The target was a winged helix-turn-helix transcriptional regulator from an unclassified Desulfovibrio, a member of a family of DNA-binding proteins; the sequence used may be one domain of it. The binder was a nanobody. Residues are numbered sequentially along each chain as shown.

Target sequence: MEKEQFRELKTGVVFGGRTYFCALELALELIGSKWKMMLLYHLRNGALRSSELQRRMRSISGKMFTQTARALEKEGLVAREIFPVIPPRVEYSLTPAGETAVPVIMQVGYWGKAVAAMERPEG

Starting nanobody sequence: QVQLVESGGGLVQPGGSLRLSCAASGFTFSLSRMAWFRQAPGKEREGVSWLGVVGNLATYVDSVKDRFTISRHNANNTVYLQMNMLKPEDTAIYYCAAQGPFTGSLGVSGFAYWGQGTQVTVSS

Predicted starting complex, target first:
């Protein structure tokens, strides 16, 4: 990381009316959980119905799904839309800010793959 | 000051093509979802196409799929709508719209900035 980029990561930032000690702290708050990253990733190709999104996030409980989706909505990374039909259709999508997190999340995944490969020295 | 200025509208025969342009200024264009809406005479304004900020994710209403293509050129702050195989029912005022980074609704209420519109008329 270049000196200027490193300095920017150490500088305190303001987001959502709160001051964070550094940009990394903010990033961890916004997307720094297993389920947040997975939810954002699965929305990368467009909006999904709530049931389909939850299905793609295999092993997530309904409670954890709702908590994760609402946290991302509150953070402004995910939008929830309720269609006035019977029964109501609920869809989730990325906001523009949420879209910008996808490349970062993919890099986290690539790093995880690399670490896993280190355990298999014969490949 | 935010400005969105549409151009490229006009009169065209059925089956023809037009390319709309929208020049944007006064906001961070590269971080904004851009969209085209249209309003036919006597009808409500409706979404036509939406373009995200990463990966050129484009969405279209079913009636224009495979005929319209939305694109953006971030270096010149411009969004485009290529309209092919035009039909009389495509006749409308077409509006360029921009959404802020933390809003995700795709309807009219989800867009904070609007152009004045450009007329597209498809008739023989």
């Amino acid at each position: 990381m270049e000196k200027e980029q490193f300095r920017e990561l150490k500088t305190g930032v303001v987001f959502g009316g709160r001051t964070y000690f550094c940009a990394l702290e903010l990033a961890l708050e916004l997307i720094g959980s297993k389920w947040k990253m997975m939810l954002l990733y699965h929305l990368r190709n467009g909006a999904l119905r709530s049931s389909e999104l939850q299905r793609r996030m295999r092993s997530i409980s309904g409670k954890m799904f709702t908590q994760t989706a609402r946290a991302l909505e509150k953070e402004g990374l995910v939008a929830r839309e309720i269609f006035p039909v019977i029964p109501p259709r609920v869809e989730y999508s990325l906001t523009p800010a949420g879209e910008t997190a996808v490349p970062v999340i993919m890099q986290v995944g690539y790093w995880g793959k690399a670490v896993a490969a280190m355990e298999r020295p014969e490949g | 000051q935010v400005q969105l200025v549409e151009s490229g509208g006009g009169l065209v025969q059925p089956g023809g093509s037009l390319r709309l342009s929208c020049a944007a200024s006064g906001f961070t264009f590269s971080l904004s979802r851009m969209a085209w809406f249209r309003q036919a005479p006597g009808k409500e304004r409706e979404g036509v196409s939406w373009l995200g900020v990463v990966g050129n994710l484009a969405t279209y209403v079913d009636s224009v799929k495979d005929r319209f293509t939305i694109s953006r050129h971030n270096a010149n702050n411009t969004v485009y709508l290529q309209m092919n195989m035009l039909k009389p029912e495509d006749t409308a005022i077409y509006y360029c719209a921009a959404q802020g980074p933390f809003t995700g609704s795709l309807g009219v209420s989800g867009f904070a900035y609007w152009g004045q519109g450009t007329q597209v008329t498809v008739s023989s």

The structures and the binding outcomes described here were both computed, the outcomes being read from predicted interfaces and not measured in an experiment.

In its predicted pose, the starting design sat mainly on the stretch of target running from L94 to P103, where a strand gives way to a helix. From CDR1, the side chain of R33 hydrogen-bonded to the backbone of L94, lay against P96 and formed a salt bridge with E99. In CDR2, V53 and V54 both made backbone hydrogen bonds to E99; V53 also packed on P96 and E99, and V54 on E99, T100 and P103. In CDR3, the backbone of P101 bonded to T95 and to the backbone of A97, while the ring of F102 rested against the target's F15, G76 and A97. This design served as the reference at the outset.

Trial 1 combined R33→K in CDR1 with L106→R in CDR3. With both introduced, binding to the target was predicted to weaken greatly, and the reference was kept. R33 had held L94, P96 and E99, whereas L106 had no steady contact. The variant could not be placed on the target with confidence, so its new contacts are unknown. Lysine keeps the positive charge but lacks arginine's broad, flat head group, which may have mattered; the pairing leaves the share of each substitution open.

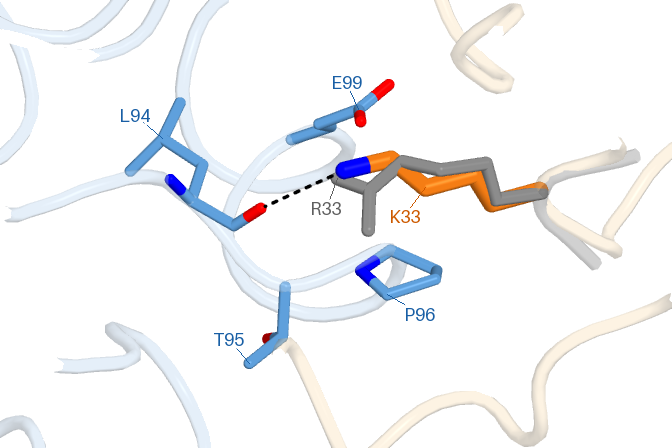
Close-up of R33→K near the target's L94, T95, P96 and E99, with the old side chain in gray, the new one in orange and the target's residues in blue. Each close-up shows one of several predicted models, with close polar atoms joined by dashes; the description keeps to bonds found in a majority of the models.

Trial 2 paired G52→N in CDR2 with F102→Y in CDR3. Relative to the reference, the pair was predicted to bind worse, and it was not carried forward. N52, like G52, only grazed E99. Y102 still lay on G76 and A97 but no longer on F15, and V54 lost its backbone bond to E99 and its packing on E99 and T100. A new contact between Q99 and P96 did not compensate. Tyrosine's polar hydroxyl may suit the surroundings of F15 less well than a plain phenyl ring, although the effects of the two substitutions cannot be separated.

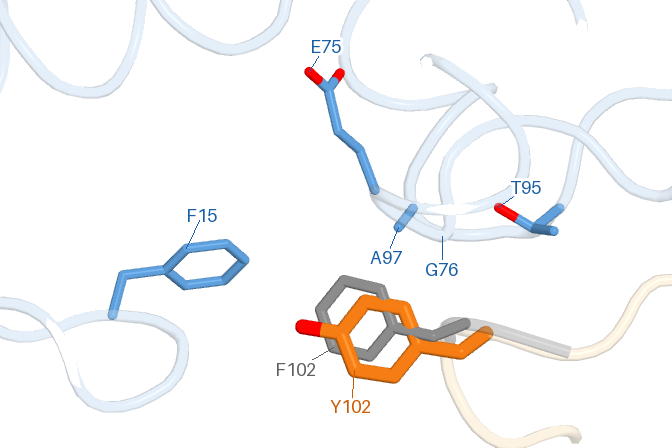
Close-up of F102→Y beside the target's F15, E75, G76, T95 and A97.

Trial 3 joined P101→L to L106→I, both in CDR3. The double variant was predicted to bind the target far less avidly than the reference, which therefore stood. P101 had supplied the backbone bonds to T95 and A97; L106 had touched nothing steadily. No reliable placement emerged for the variant. Leucine lacks proline's rigid ring, so the loop may have held its shape less well, but the change at L106 could also have contributed.

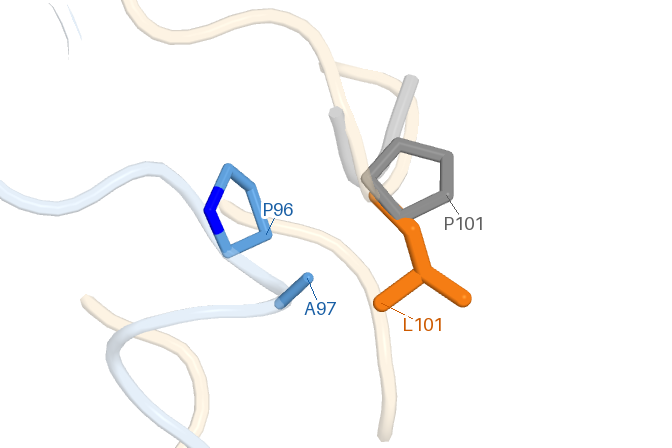
Close-up of P101→L near the target's P96 and A97.

Trial 4 returned to the same two positions with P101→D + L106→N. This pair would be called a clear loser for binding the target, by a large predicted margin, and the reference was unchanged. Again the binder could not be docked convincingly, leaving the fate of the bonds to T95 and A97 unknown. Aspartate would bring a negative charge close to apolar P96 and A97, a plausible handicap, though the two substitutions were not tested apart.

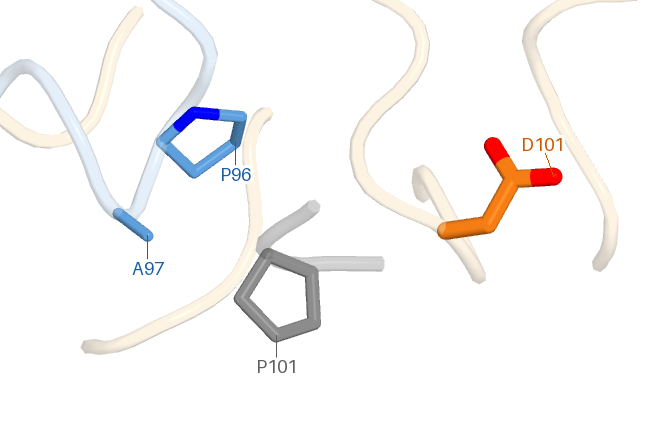
Close-up of P101→D, laid onto the pose of the earlier design, with the target's P96 and A97.

Trial 5 made a single substitution in CDR3, G104→M. When it was introduced, binding to the target was predicted to weaken greatly, and the reference stayed as it was. G104 had only brushed A79, S93 and T95, and the variant gave no trustworthy pose. Glycine has no side chain, so the likeliest reason is bulk: methionine needs room where the loop ran close to the target.

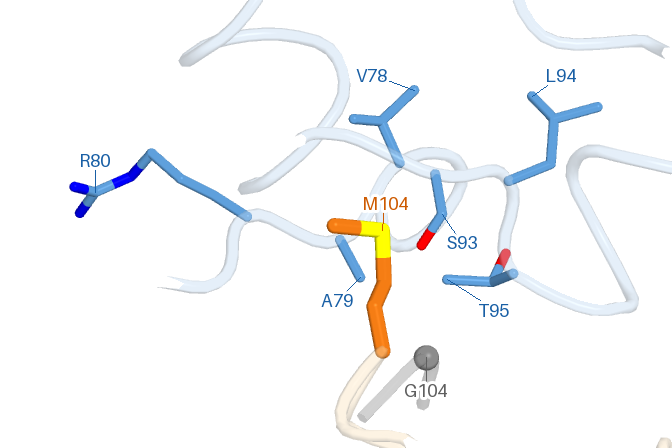
Close-up of G104→M, laid onto the pose of the earlier design, with the target's V78, A79, R80, S93, L94 and T95.

Trial 6 changed CDR1 through S32→H. Relative to the reference, this variant was predicted to bind better, and it became the new reference. Neither S32 nor H32 made a steady contact with the target, so the contacts do not explain the gain.

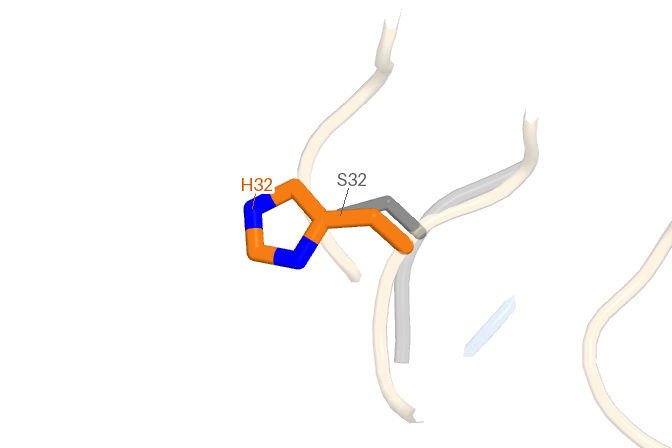
Close-up of S32→H in CDR1, with no target residue near enough to be drawn.

Trial 7 placed G52→M in CDR2 of the design now carrying H32. The variant was predicted to bind the target far less avidly than the reference, and it was dropped. G52 had merely grazed E99, while M52 packed on it, so the added contact came with a much poorer prediction. A long, apolar side chain may simply be a poor fit beside a charged glutamate.

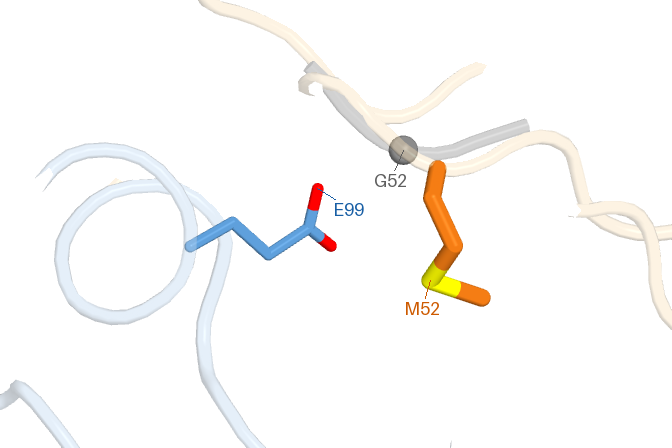
Close-up of G52→M and the target's E99.

Trial 8 combined R33→K in CDR1 with G100→S in CDR3. The pair would be called a loser for binding the target, again by a wide predicted margin, and the reference was retained. R33 had been in contact with L94, P96 and E99, while G100 had only skimmed P96. The variant's position on the target was uncertain. As before, lysine may replace arginine's broader head group poorly, but the added serine prevents a firm assignment.

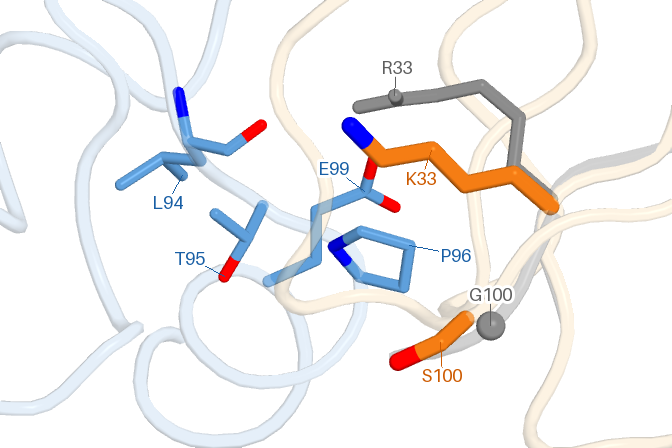
Close-up of R33→K + G100→S, laid onto the pose of the earlier design, with the target's L94, T95, P96 and E99.

Trial 9 tested G55→L in CDR2. With this substitution, binding to the target was predicted to improve, and the variant became the reference. G55 had made no steady contact; L55 packed on R44, E99 and V102, and its backbone bonded to E99. The salt bridge between R33 and E99 disappeared, yet the prediction still rose. A likely reason is the apolar surface that leucine offered to V102.

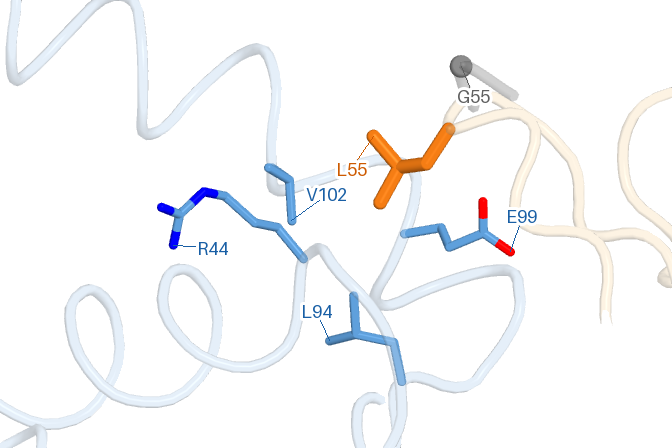
Close-up of G55→L beside the target's R44, L94, E99 and V102.

Trial 10 joined V53→P in CDR2 to G100→R in CDR3. Relative to the reference, the double variant was predicted to bind better, and it was carried forward. P53 kept the packing on P96 and E99 but lost the backbone bond to E99, and R100, like G100, barely met P96. The contacts therefore do not account for the gain. Proline may have stiffened the CDR2 loop, but the trial could not separate its effect from that of arginine.

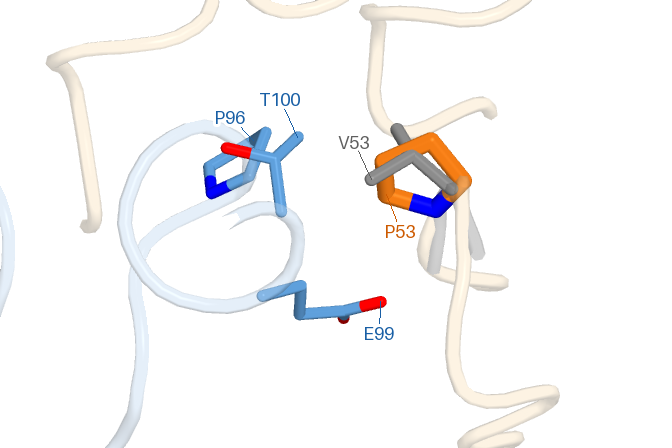
Close-up of V53→P with the target's P96, E99 and T100.

Trial 11 revisited CDR2 with L55→R. The variant was predicted to bind the target far less avidly than the reference, so L55 was kept. R55 formed a salt bridge with E99, hydrogen-bonded to the backbone of R44 and packed on R44, V102 and P103, and Q99 settled on P96. Meanwhile V54 lost its bond to and packing on E99, and L57 came away from R44. Placing a positive charge beside that of R44 may have outweighed the new salt bridge.

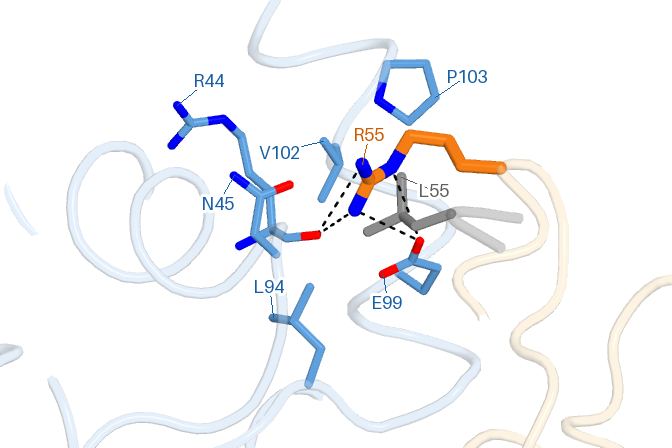
Close-up of L55→R with the target's R44, N45, L94, E99, V102 and P103.

Trial 12 changed P101→N alone. It would be called a loser for binding the target, by a plain predicted margin, and the reference remained. The backbone bond to A97 survived, but the one to T95 was lost, and packing moved from A97 to P96. R33 regained its salt bridge with E99 and Q99 came to rest on P96, without rescuing the prediction. Asparagine is more flexible than proline, which may explain the result.

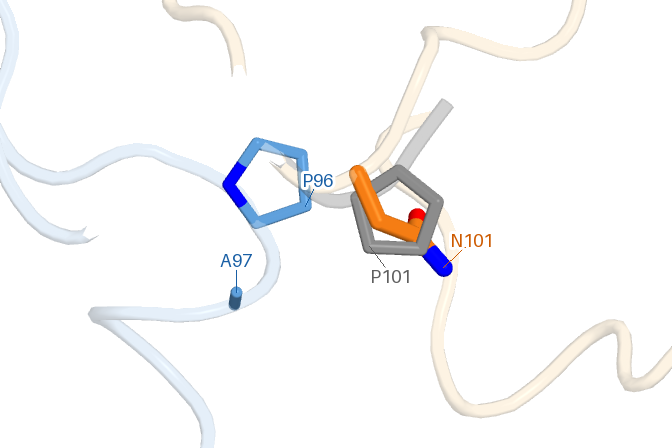
Close-up of P101→N with the target's P96 and A97.

Trial 13 put an aromatic residue at the same position, P101→Y. With it, binding to the target was predicted to weaken greatly, and P101 was retained. The variant's pose was unreliable, so nothing certain can be said of the bonds to T95 and A97 or the packing on A97. Tyrosine is much larger than proline, and crowding against the target is a reasonable suspicion.

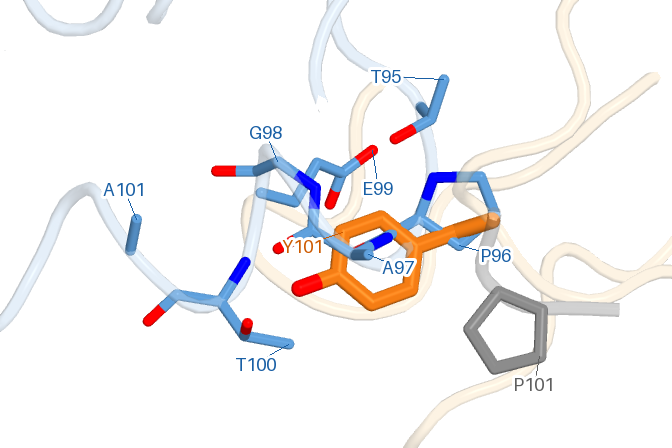
Close-up of P101→Y, laid onto the pose of the earlier design, with the target's T95, P96, A97, G98, E99, T100 and A101.

Trial 14 combined R33→F in CDR1 with V54→L in CDR2. Relative to the reference, the pair was predicted to bind far worse, and neither substitution was kept. R33 had bonded to the backbone of L94 and lain on P96; V54 had bonded to E99 and packed on E99, T100 and P103. No dependable pose replaced these contacts. Phenylalanine cannot make arginine's side-chain hydrogen bond, a probable part of the predicted loss, although V54→L may have added to it.

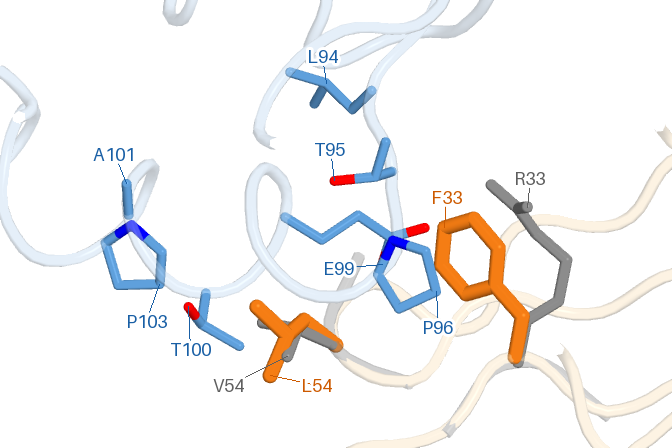
Close-up of V54→L + R33→F, laid onto the pose of the earlier design, with the target's L94, T95, P96, E99, T100, A101 and P103.

Trial 15 made the small substitution V54→I in CDR2. The variant was predicted to bind the target about as well as the reference, which was left unchanged. I54 repeated every contact of V54: the backbone bond to E99 and the packing on E99, T100 and P103. The two side chains are both branched and apolar and differ by a single carbon, which fits the even result.

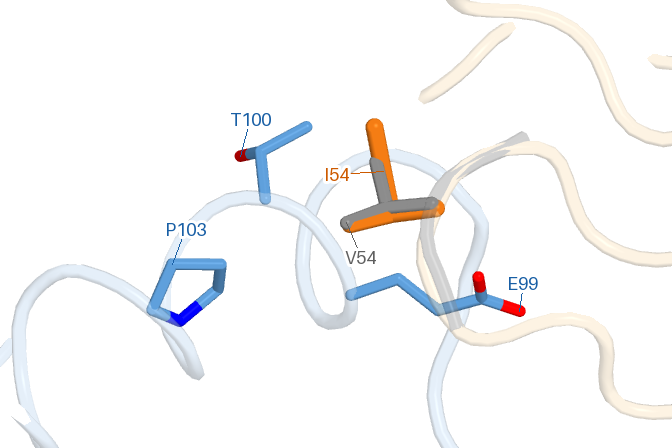
Close-up of V54→I with the target's E99, T100 and P103.

The best design overall was thus the one reached in trial 10, carrying S32→H, G55→L, V53→P and G100→R, and it was predicted to bind far better than the starting nanobody.

Final nanobody sequence: QVQLVESGGGLVQPGGSLRLSCAASGFTFSLHRMAWFRQAPGKEREGVSWLGPVLNLATYVDSVKDRFTISRHNANNTVYLQMNMLKPEDTAIYYCAAQRPFTGSLGVSGFAYWGQGTQVTVSS

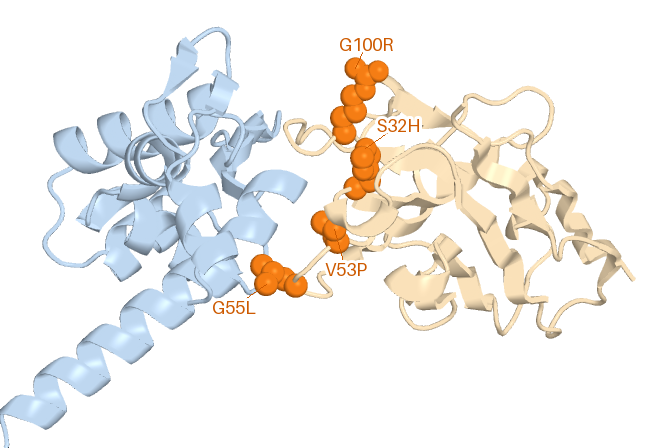
The whole final complex, with the target in pale blue, the binder in pale orange and the side chains that differ from the start as orange spheres.

Taken together, the predictions favor a binder that follows the target from L94 to P103 with a mostly apolar surface and a few well-placed hydrogen bonds. Position 55 wants leucine, which outdid both glycine and arginine. Position 54 wants a branched apolar residue, with valine and isoleucine predicted to serve equally. Position 101 favors proline: asparagine and tyrosine each fared worse alone, and leucine and aspartate did so in company. Arginine at 33 appears valuable for its bond to L94 and its place on P96, but its replacements were only tested alongside other changes. Its salt bridge with E99 seems dispensable, being absent from the best design and present in weaker-ranked ones. Phenylalanine at 102 looks preferable to tyrosine, with the same reservation. Proline at 53 and arginine at 100 are supported only as a pair, and histidine at 32 was favored for reasons the contacts do not show. What the predictions advise against is methionine at glycines 52 and 104, and any assumption that an added contact, even a salt bridge, must improve binding.